Side-chain preferences of a nanobody against a DUF2262 protein

The starting design is a nanobody (VHH) for which modelling finds no reliable placement on its target, a DUF2262 domain-containing protein from Bacillota. Every structure and outcome here is computed, and none comes from a binding measurement.

Target sequence: MTLEPYMAEVANNCYRLLEYIGDSQSDSRLEELIAEYLKPVVIKDLIGEFILNRAYSWFEGSIDFNGNKVSIMLDSNKNEKLPPKSFSYLKKFVEDIENRDYKIRKFIVKELWETAKDWIESEREADDLTEEYFYNSLYLGELSISEVGDMTLYYGDKEDIFAGHAIEINVRKNGEIDGATLVG

Starting nanobody: QVQLVETGGGLVQPGGSLRLSCTASGFDIGDHATNWVRQAPGKGLEWLSGINGIEGKTYYADSVKGRFTISRDNAKNTLYLQMNSLQPDDTAVYFCAKGRGLGGPIWRNPGYYAYWGQGTQVTVSS

This is the structural model for those sequences.
């Protein structure tokens, strides 16, 4: 049997495992096998480098967009085959990212404009609040993509309209936006 | 691997001060929103303060505004919480925590945090 029930935990506790082996009796062959199991699983591409986080079963990386780093989480498949389908969906998203961002920000303004006005009026920090001001304050901060192509996006606002809260957007693989929710 | 380790907890008298530290590894604290959260005995998680991952803007819960100050030292990859005017109601385990990615937004709801420290006990008692 080549499977061990705690292999994911072993990856996260490799320092302790190596310490235990060193205390009892070191075996260079065992140390080589441990190092091989701990090798990172990486997707390397023109859009970025994405590294498997085995504890959460996703690939992590980032892209640059509109002057911000956008955090990317891509669900892995159980077989760890590369590339996962979630990465293919990411590539399609990135090819159209400006149009997708435009549509999502317009949707956010439509759904949350009244809420944005309520938050601003109680603080009175911007006298020129308009839908365009709200639209321009929004930025894409995080993107999570499932293996079936559904996406969860998190937007922030640079003008601090929502006092550091995030805006959660769920998008189906066909591009349909399910809603915009103030979270956090 | 992302890791957060809190230190600096202890016993302090009412009115006293304490500074908590959270040393981060596996990510650059200057690029990530990070937060302080506490859990008092028998109570749920309470978000206290956050610093965002874009411009380093700070945010505070009303219960601690004016008494607590969040800061960070990017060179040491460490987040701080300076706590002044401590009262018995501040007795809790204090955690630092962050969301799943590199993003800029803080998260005031602790249910969204993916990475947590082990916590450090703060006890305010005469």
């Amino acid at each position: 049997m080549t499977l061990e029930p705690y292999m994911a935990e072993v990856a996260n506790n490799c320092y302790r495992l190596l310490e235990y082996i060193g205390d009892s009796q070191s075996d260079s062959r065992l140390e080589e096998l441990i190092a091989e199991y701990l090798k990172p699983v990486v997707i390397k591409d023109l859009i970025g480098e994405f590294i498997l986080n085995r504890a959460y079963s996703w690939f992590e990386g980032s892209i640059d967009f509109n002057g911000n780093k956008v955090s990317i989480m891509l669900d892995s498949n159980k077989n760890e085959k590369l590339p996962p389908k979630s990465f293919s969906y990411l590539k399609k998203f990135v090819e159209d990212i400006e149009n997708r961002d435009y549509k999502i920000r317009k949707f956010i303004v439509k759904e949350l404009w009244e809420t944005a006005k309520d938050w601003i009026e109680s603080e009175r920090e911007a006298d020129d609040l308009t839908e365009e001001y709200f639209y321009n304050s929004l930025y894409l901060g995080e993107l999570s993509i499932s293996e079936v192509g559904d996406m969860t996006l998190y937007y922030g606002d640079k003008e601090d309209i929502f006092a550091g809260h995030a805006i959660e957007i769920n998008v189906r693989k066909n591009g349909e936006i399910d809603g915009a929710t103030l979270v956090g | 691997q992302v890791q957060l380790v809190e230190t600096g907890g202890g016993l302090v008298q009412p009115g006293g001060s304490l500074r908590l530290s959270c040393t981060a590894s596996g990510f650059d604290i200057g690029d990530h929103a990070t937060n302080w959260v506490r859990q008092a005995p028998g109570k749920g998680l309470e978000w206290l303060s956050g610093i965002n991952g874009i411009e380093g803007k700070t945010y505070y819960a009303d219960s601690v505004k004016g008494r607590f100050t969040i800061s960070r030292d990017n060179a040491k990859n460490t987040l701080y919480l300076q706590m002044n005017s401590l009262q018995p109601d501040d007795t809790a385990v204090y955690f630092c925590a962050k969301g799943r990615g590199l993003g800029g937004p803080i998260w005031r709801n602790p249910g969204y945090y993916a990475y947590w420290g082990q916590g450090t006990q703060v006890t305010v008692s005469s």

Residues are numbered sequentially along each chain, not by an antibody scheme. Each candidate is made from the incumbent, the best design so far, and compared with it. Edits are always to the binder, and they carry forward only when the candidate becomes the incumbent.

Candidate 1. P105M replaces a rigid CDR3 proline, which has no assignable contacts yet, with flexible methionine. The edit is predicted to be harmless but brings no gain, so the starting design stays. The binder's placement remains uncertain.

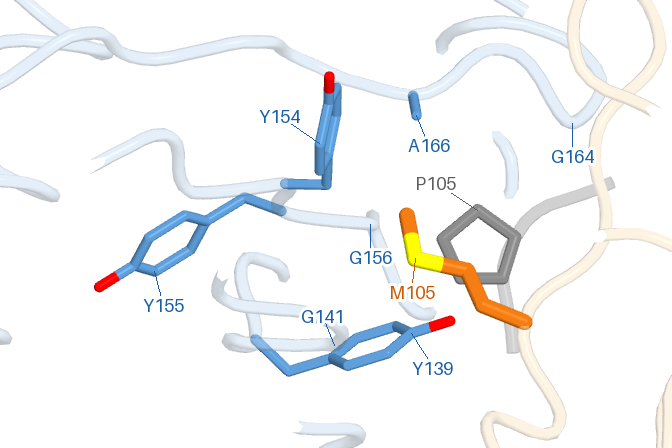
P105M, with the old side chain gray, the new one orange, and target residues including Y139, Y154 and A166 blue. These views use one predicted model apiece and draw its polar contacts as dashes; the text counts only contacts that most of the models share.

Candidate 2. Y59N exchanges a CDR2 tyrosine, whose partners are likewise unknown, for a small amide. This is predicted to be harmful. The loss of aromatic surface may matter, but there is no dependable model in which to check.

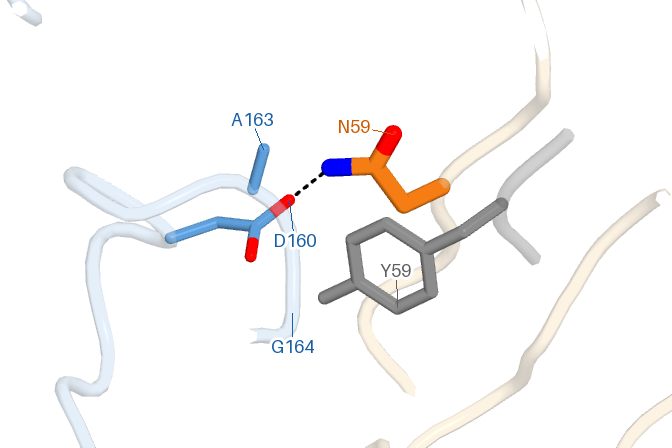
Y59N beside target D160, A163 and G164.

Candidate 3. Y59V puts a branched hydrophobic residue in place of the same tyrosine. It too is predicted to be harmful, and the binder is still unplaced. Since neither a polar nor a nonpolar smaller residue substitutes, the position probably benefits from tyrosine's ring, reach or hydroxyl.

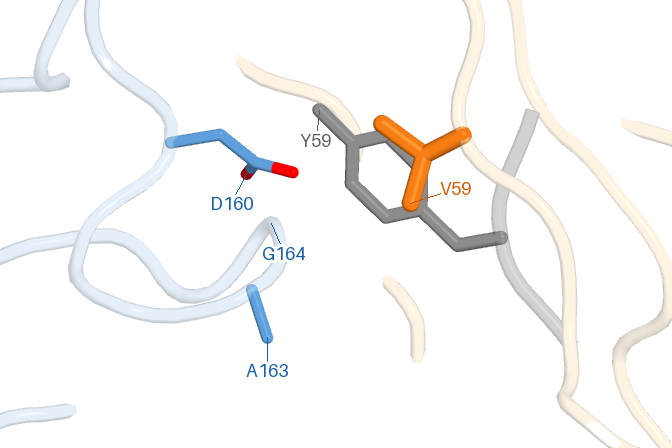
Y59V beside target D160, A163 and G164.

Candidate 4. N109D gives a CDR3 asparagine with no established contacts a negative charge while keeping its shape. The edit is predicted to be helpful, and this candidate becomes the incumbent. The binder now has a credible placement, although D109 only grazes target G184. So slight a contact does not explain the gain, which may come from an effect on the loop's conformation.

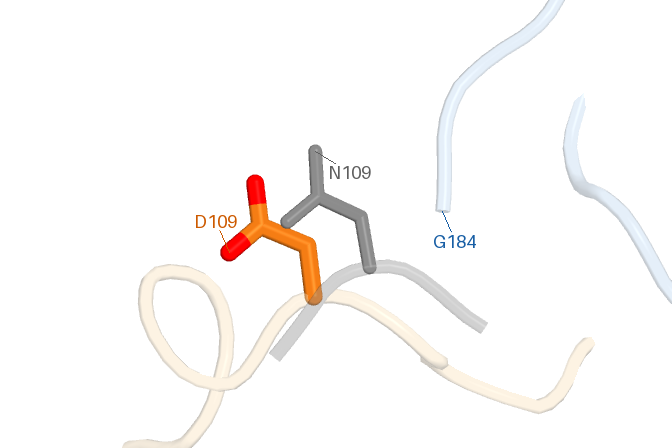
N109D near target G184.

Candidate 5. G101F+R108Q+Y115G alters CDR3 in three places. In the incumbent, G101 brushes target S71, M73 and E142. R108 hydrogen-bonds to the backbone of target A163 and to H165, against which it also rests, while Y115 hydrogen-bonds to target N53 and E60. The combination is predicted to be harmful. No reliable placement survives, and added bulk or lost hydrogen bonds could each be responsible.

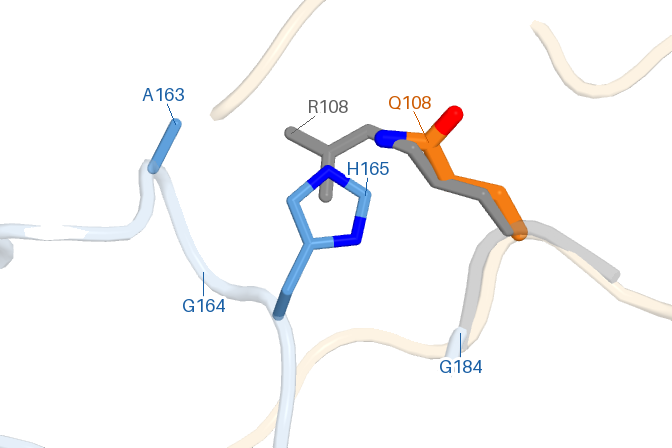
R108Q with target A163, G164, H165 and G184.

Candidate 6. R108K keeps the positive charge of the arginine that bonds to target A163 and H165. The prediction is that it is harmful. Lysine retains the bond to the A163 backbone but loses H165, and new packing of binder Y112 on target G184 does not compensate. Arginine's flat guanidinium group probably bridges partners that a single amine cannot.

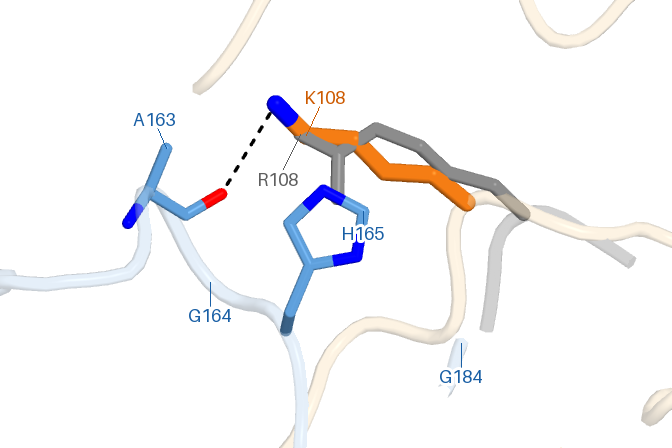
R108K with target A163, G164, H165 and G184.

Candidate 7. G101A adds a methyl group to the glycine that skims target S71, M73 and E142. This is predicted to be harmful, and the placement becomes uncertain. Either space is tight or the loop needs backbone angles that glycine adopts most easily.

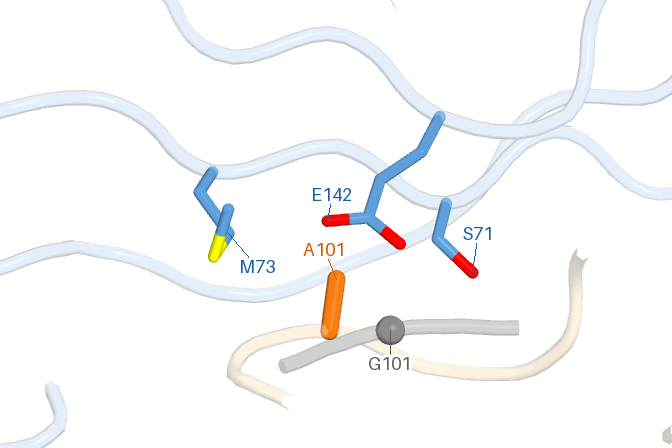
G101A near target S71, M73 and E142.

Candidate 8. G101K puts a long, positive side chain on that same glycine, near acidic target E142. It is predicted to be very harmful, with no trustworthy placement. Lysine fares worse than alanine, which suggests that crowding outweighs any attraction to the nearby acid.

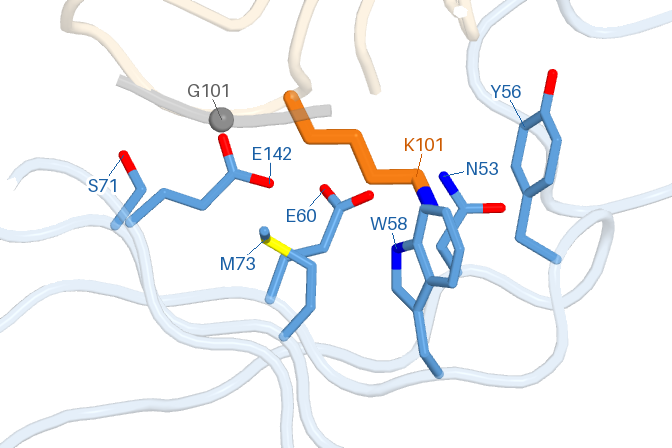
G101K laid onto the incumbent's pose, among target residues including W58, E60, M73 and E142.

Candidate 9. G103S+P105G+R108K changes a glycine that grazes target S71, the proline now resting on target A166, and the arginine bonded to target A163 and H165. Together the edits are predicted to be very harmful, and contacts can no longer be assigned. R108K is unfavorable alone, so the larger loss suggests a further cost from at least one of the others.

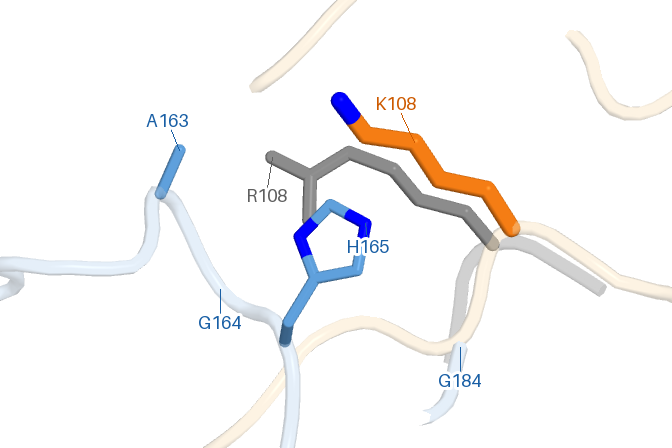
The R108K edit of this candidate, near target A163 and H165.

Candidate 10. R100P+W107G+A114G acts along CDR3. R100 lies against target W58, W107 covers target Y154, A166, V183 and G184, and A114 meets target Y56 through packing and a backbone hydrogen bond. The set is predicted to be severely harmful, leaving no settled placement. Lost packing and altered backbone flexibility are both plausible causes, but the edits cannot be separated here.

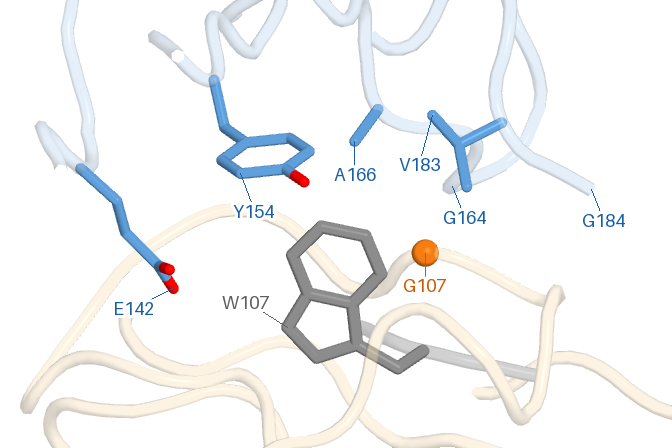
W107G with target residues including Y154, A166, V183 and G184.

Candidate 11. R100L changes only the arginine lying on target W58. The edit is predicted to be very harmful, and the model loses its defined placement. Arginine can lay a flat, charged group against an aromatic ring, and the shorter, purely hydrophobic leucine probably cannot reproduce that fit.

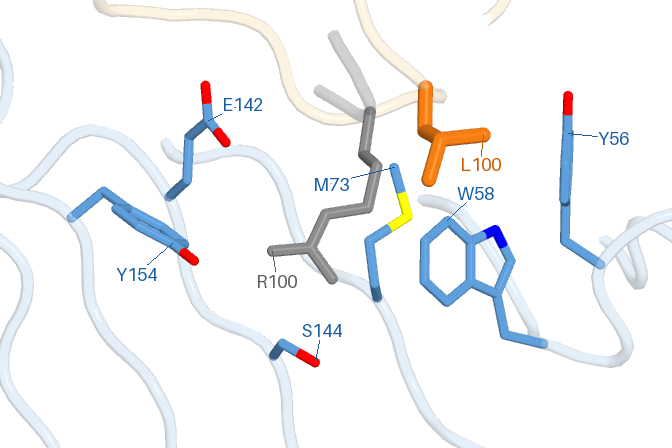
R100L with target residues including Y56 and W58.

Candidate 12. L102D puts an acid in place of a CDR3 leucine that rests on target S71 and hydrogen-bonds to it through its own backbone. A harmful effect is predicted, with no reliable placement. Aspartate offers less packing surface and may be repelled by nearby target E60.

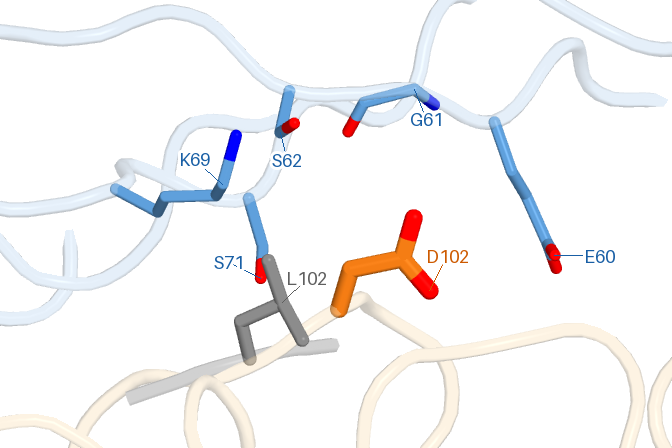
L102D near target E60, G61, K69 and S71.

Candidate 13. P105G, now alone, removes the proline ring that sits on target A166. This is predicted to be very harmful, and the binder's position is again unclear. Glycine both loosens the loop and removes packing surface. Methionine's tolerance here hints that the surface matters, though that result comes from a design with no clear placement.

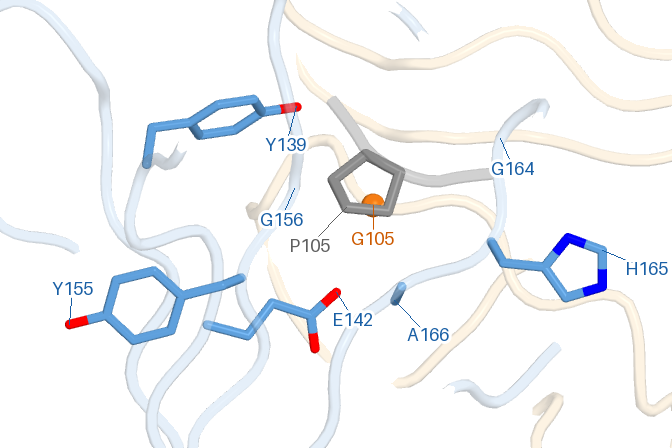
P105G with target residues including Y139, Y155 and A166.

Candidate 14. K57R changes a CDR2 lysine that lies against target D160 and forms a salt bridge with it. Predicted to be helpful, the edit joins N109D in the incumbent. Arginine still rests on D160, but this model shows no salt bridge, so the contacts do not account for the gain.

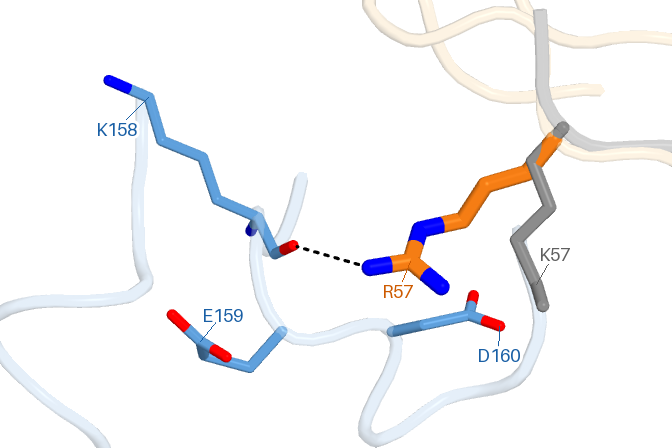
K57R beside target K158, E159 and D160.

Candidate 15. P105L+W107I+A114G replaces the proline on target A166, the tryptophan spanning target Y154, A166, V183 and G184, and the alanine on target Y56. The combination is predicted to be helpful, and all three edits enter the incumbent. The binder shifts, with L105 reaching target Y154 as well as A166, I107 keeping Y154 and V183, and G114 keeping the backbone bond to Y56. Binder L102 trades packing on target S71 for G61. Binder D31 loses a salt bridge to target K69, and binder I106 loses a backbone bond to target G164. Better hydrophobic filling at position 105 may outweigh these losses, but no edit can be credited alone.

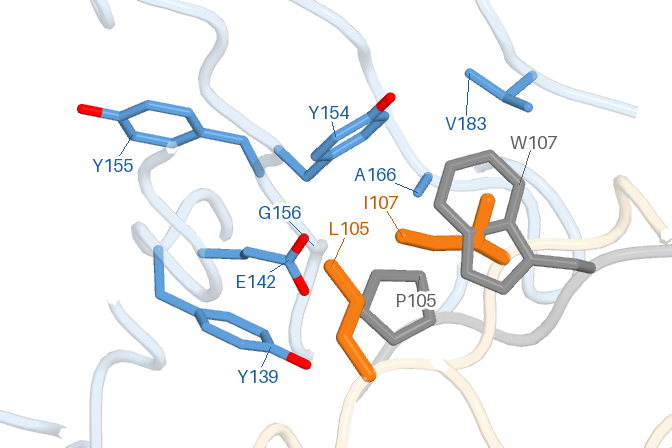
P105L+W107I with target residues including Y154, A166 and V183.

Candidate 16. L105F enlarges the leucine on target Y154 and A166 into an aromatic residue. It is predicted to be helpful and is carried forward. The ring keeps those partners and adds target Y139, G141, Y155 and G156. Binder G103 moves its backbone bond from target S71 to E142, and binder R108 gains packing on target G184. Binder I107 leaves target Y154, and binder Y112 loses its bond to target E142. The target's glycines probably leave a shallow hollow among the tyrosines, which a flat ring fills well.

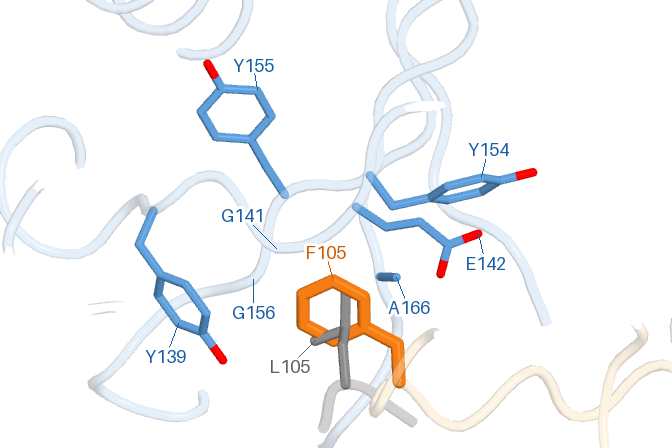
L105F among target Y139, G141, Y154, Y155, G156 and A166.

Candidate 17. Y115K replaces the tyrosine that now hydrogen-bonds to target N53 and leans on target Y56. The change is predicted to be very harmful. Lysine loses N53 and only brushes Y56, which suggests that this site needs a ring and a hydrogen-bonding group held together as in tyrosine.

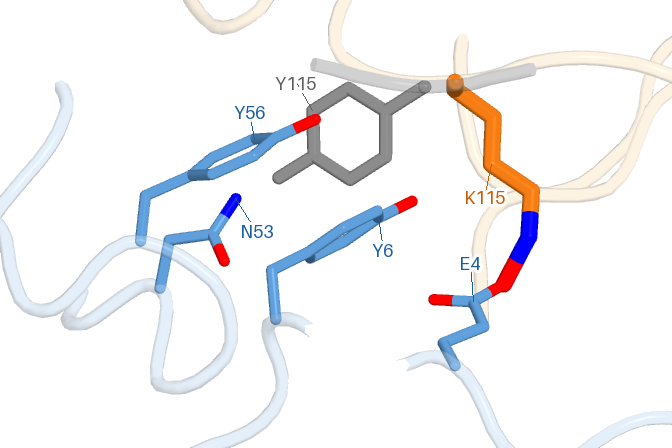
Y115K near target E4, Y6, N53 and Y56.

Candidate 18. L102K+F105I+Y115V changes the leucine on target E60 and G61, the phenylalanine amid target Y139, Y154 and their neighbors, and the tyrosine on target N53 and Y56. The set is predicted to be strongly harmful. K102 keeps only its backbone bond to target S71, I105 reaches only target Y154 and Y155, and V115 has no lasting contact. Adjustments elsewhere, including a bond from binder R57 to the backbone of target K158, do not compensate. Lost packing is the likely cause, though each edit's share is unknown.

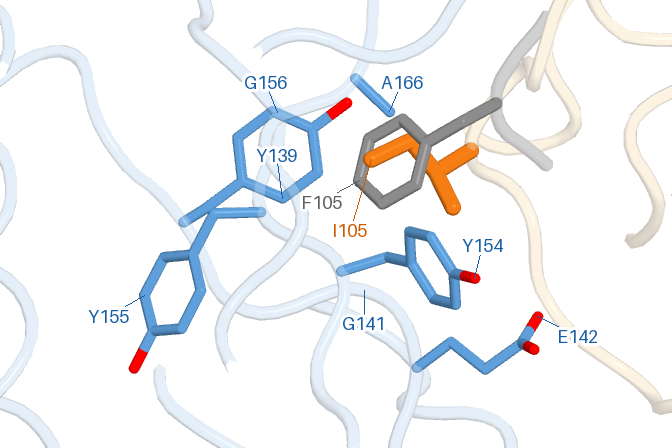
F105I with target residues including Y139, Y154, Y155 and A166.

The best design overall is candidate 16, which carries K57R+P105F+W107I+N109D+A114G relative to the start. It is predicted to be far better than the starting design, with moderate confidence in its modelled interface.

Final nanobody: QVQLVETGGGLVQPGGSLRLSCTASGFDIGDHATNWVRQAPGKGLEWLSGINGIEGRTYYADSVKGRFTISRDNAKNTLYLQMNSLQPDDTAVYFCAKGRGLGGFIIRDPGYYGYWGQGTQVTVSS

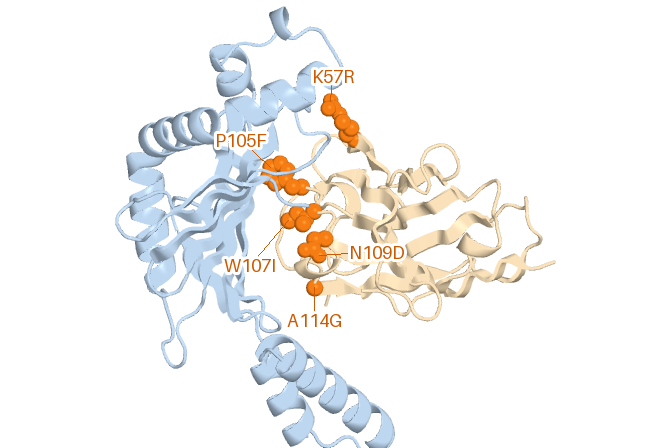
The final complex, with the target pale blue, the binder pale orange, and side chains that differ from the start as orange spheres.

The predictions favor an interface carried mainly by CDR3. At binder position 105 they prefer an aromatic ring, which covers the target's tyrosine- and glycine-rich strands around Y154. They also favor arginine at 100 against target Y56 and W58, leucine at 102 over target E60 and G61, arginine at 108 for target A163 and H165, and tyrosine at 115 for target N53 and Y56. Isoleucine at 107, on target V183, and glycine at 114 are accommodated alongside a larger residue at 105. Aspartate is preferred to asparagine at 109, for reasons the contacts do not reveal.

CDR2 supports this arrangement. In the final model, binder I54 rests on target Y139, binder R57 does form a salt bridge with target D160, and binder Y59 hydrogen-bonds to D160 while lying along target A163 and G164.

The predictions argue against adding a side chain at binder G101, placing an acid at 102 or glycine at 105, and giving up the tyrosines at 59 and 115. Nor do they favor partial imitations of arginine: neither leucine's hydrophobic bulk at 100 nor lysine's charge at 108 replaces it.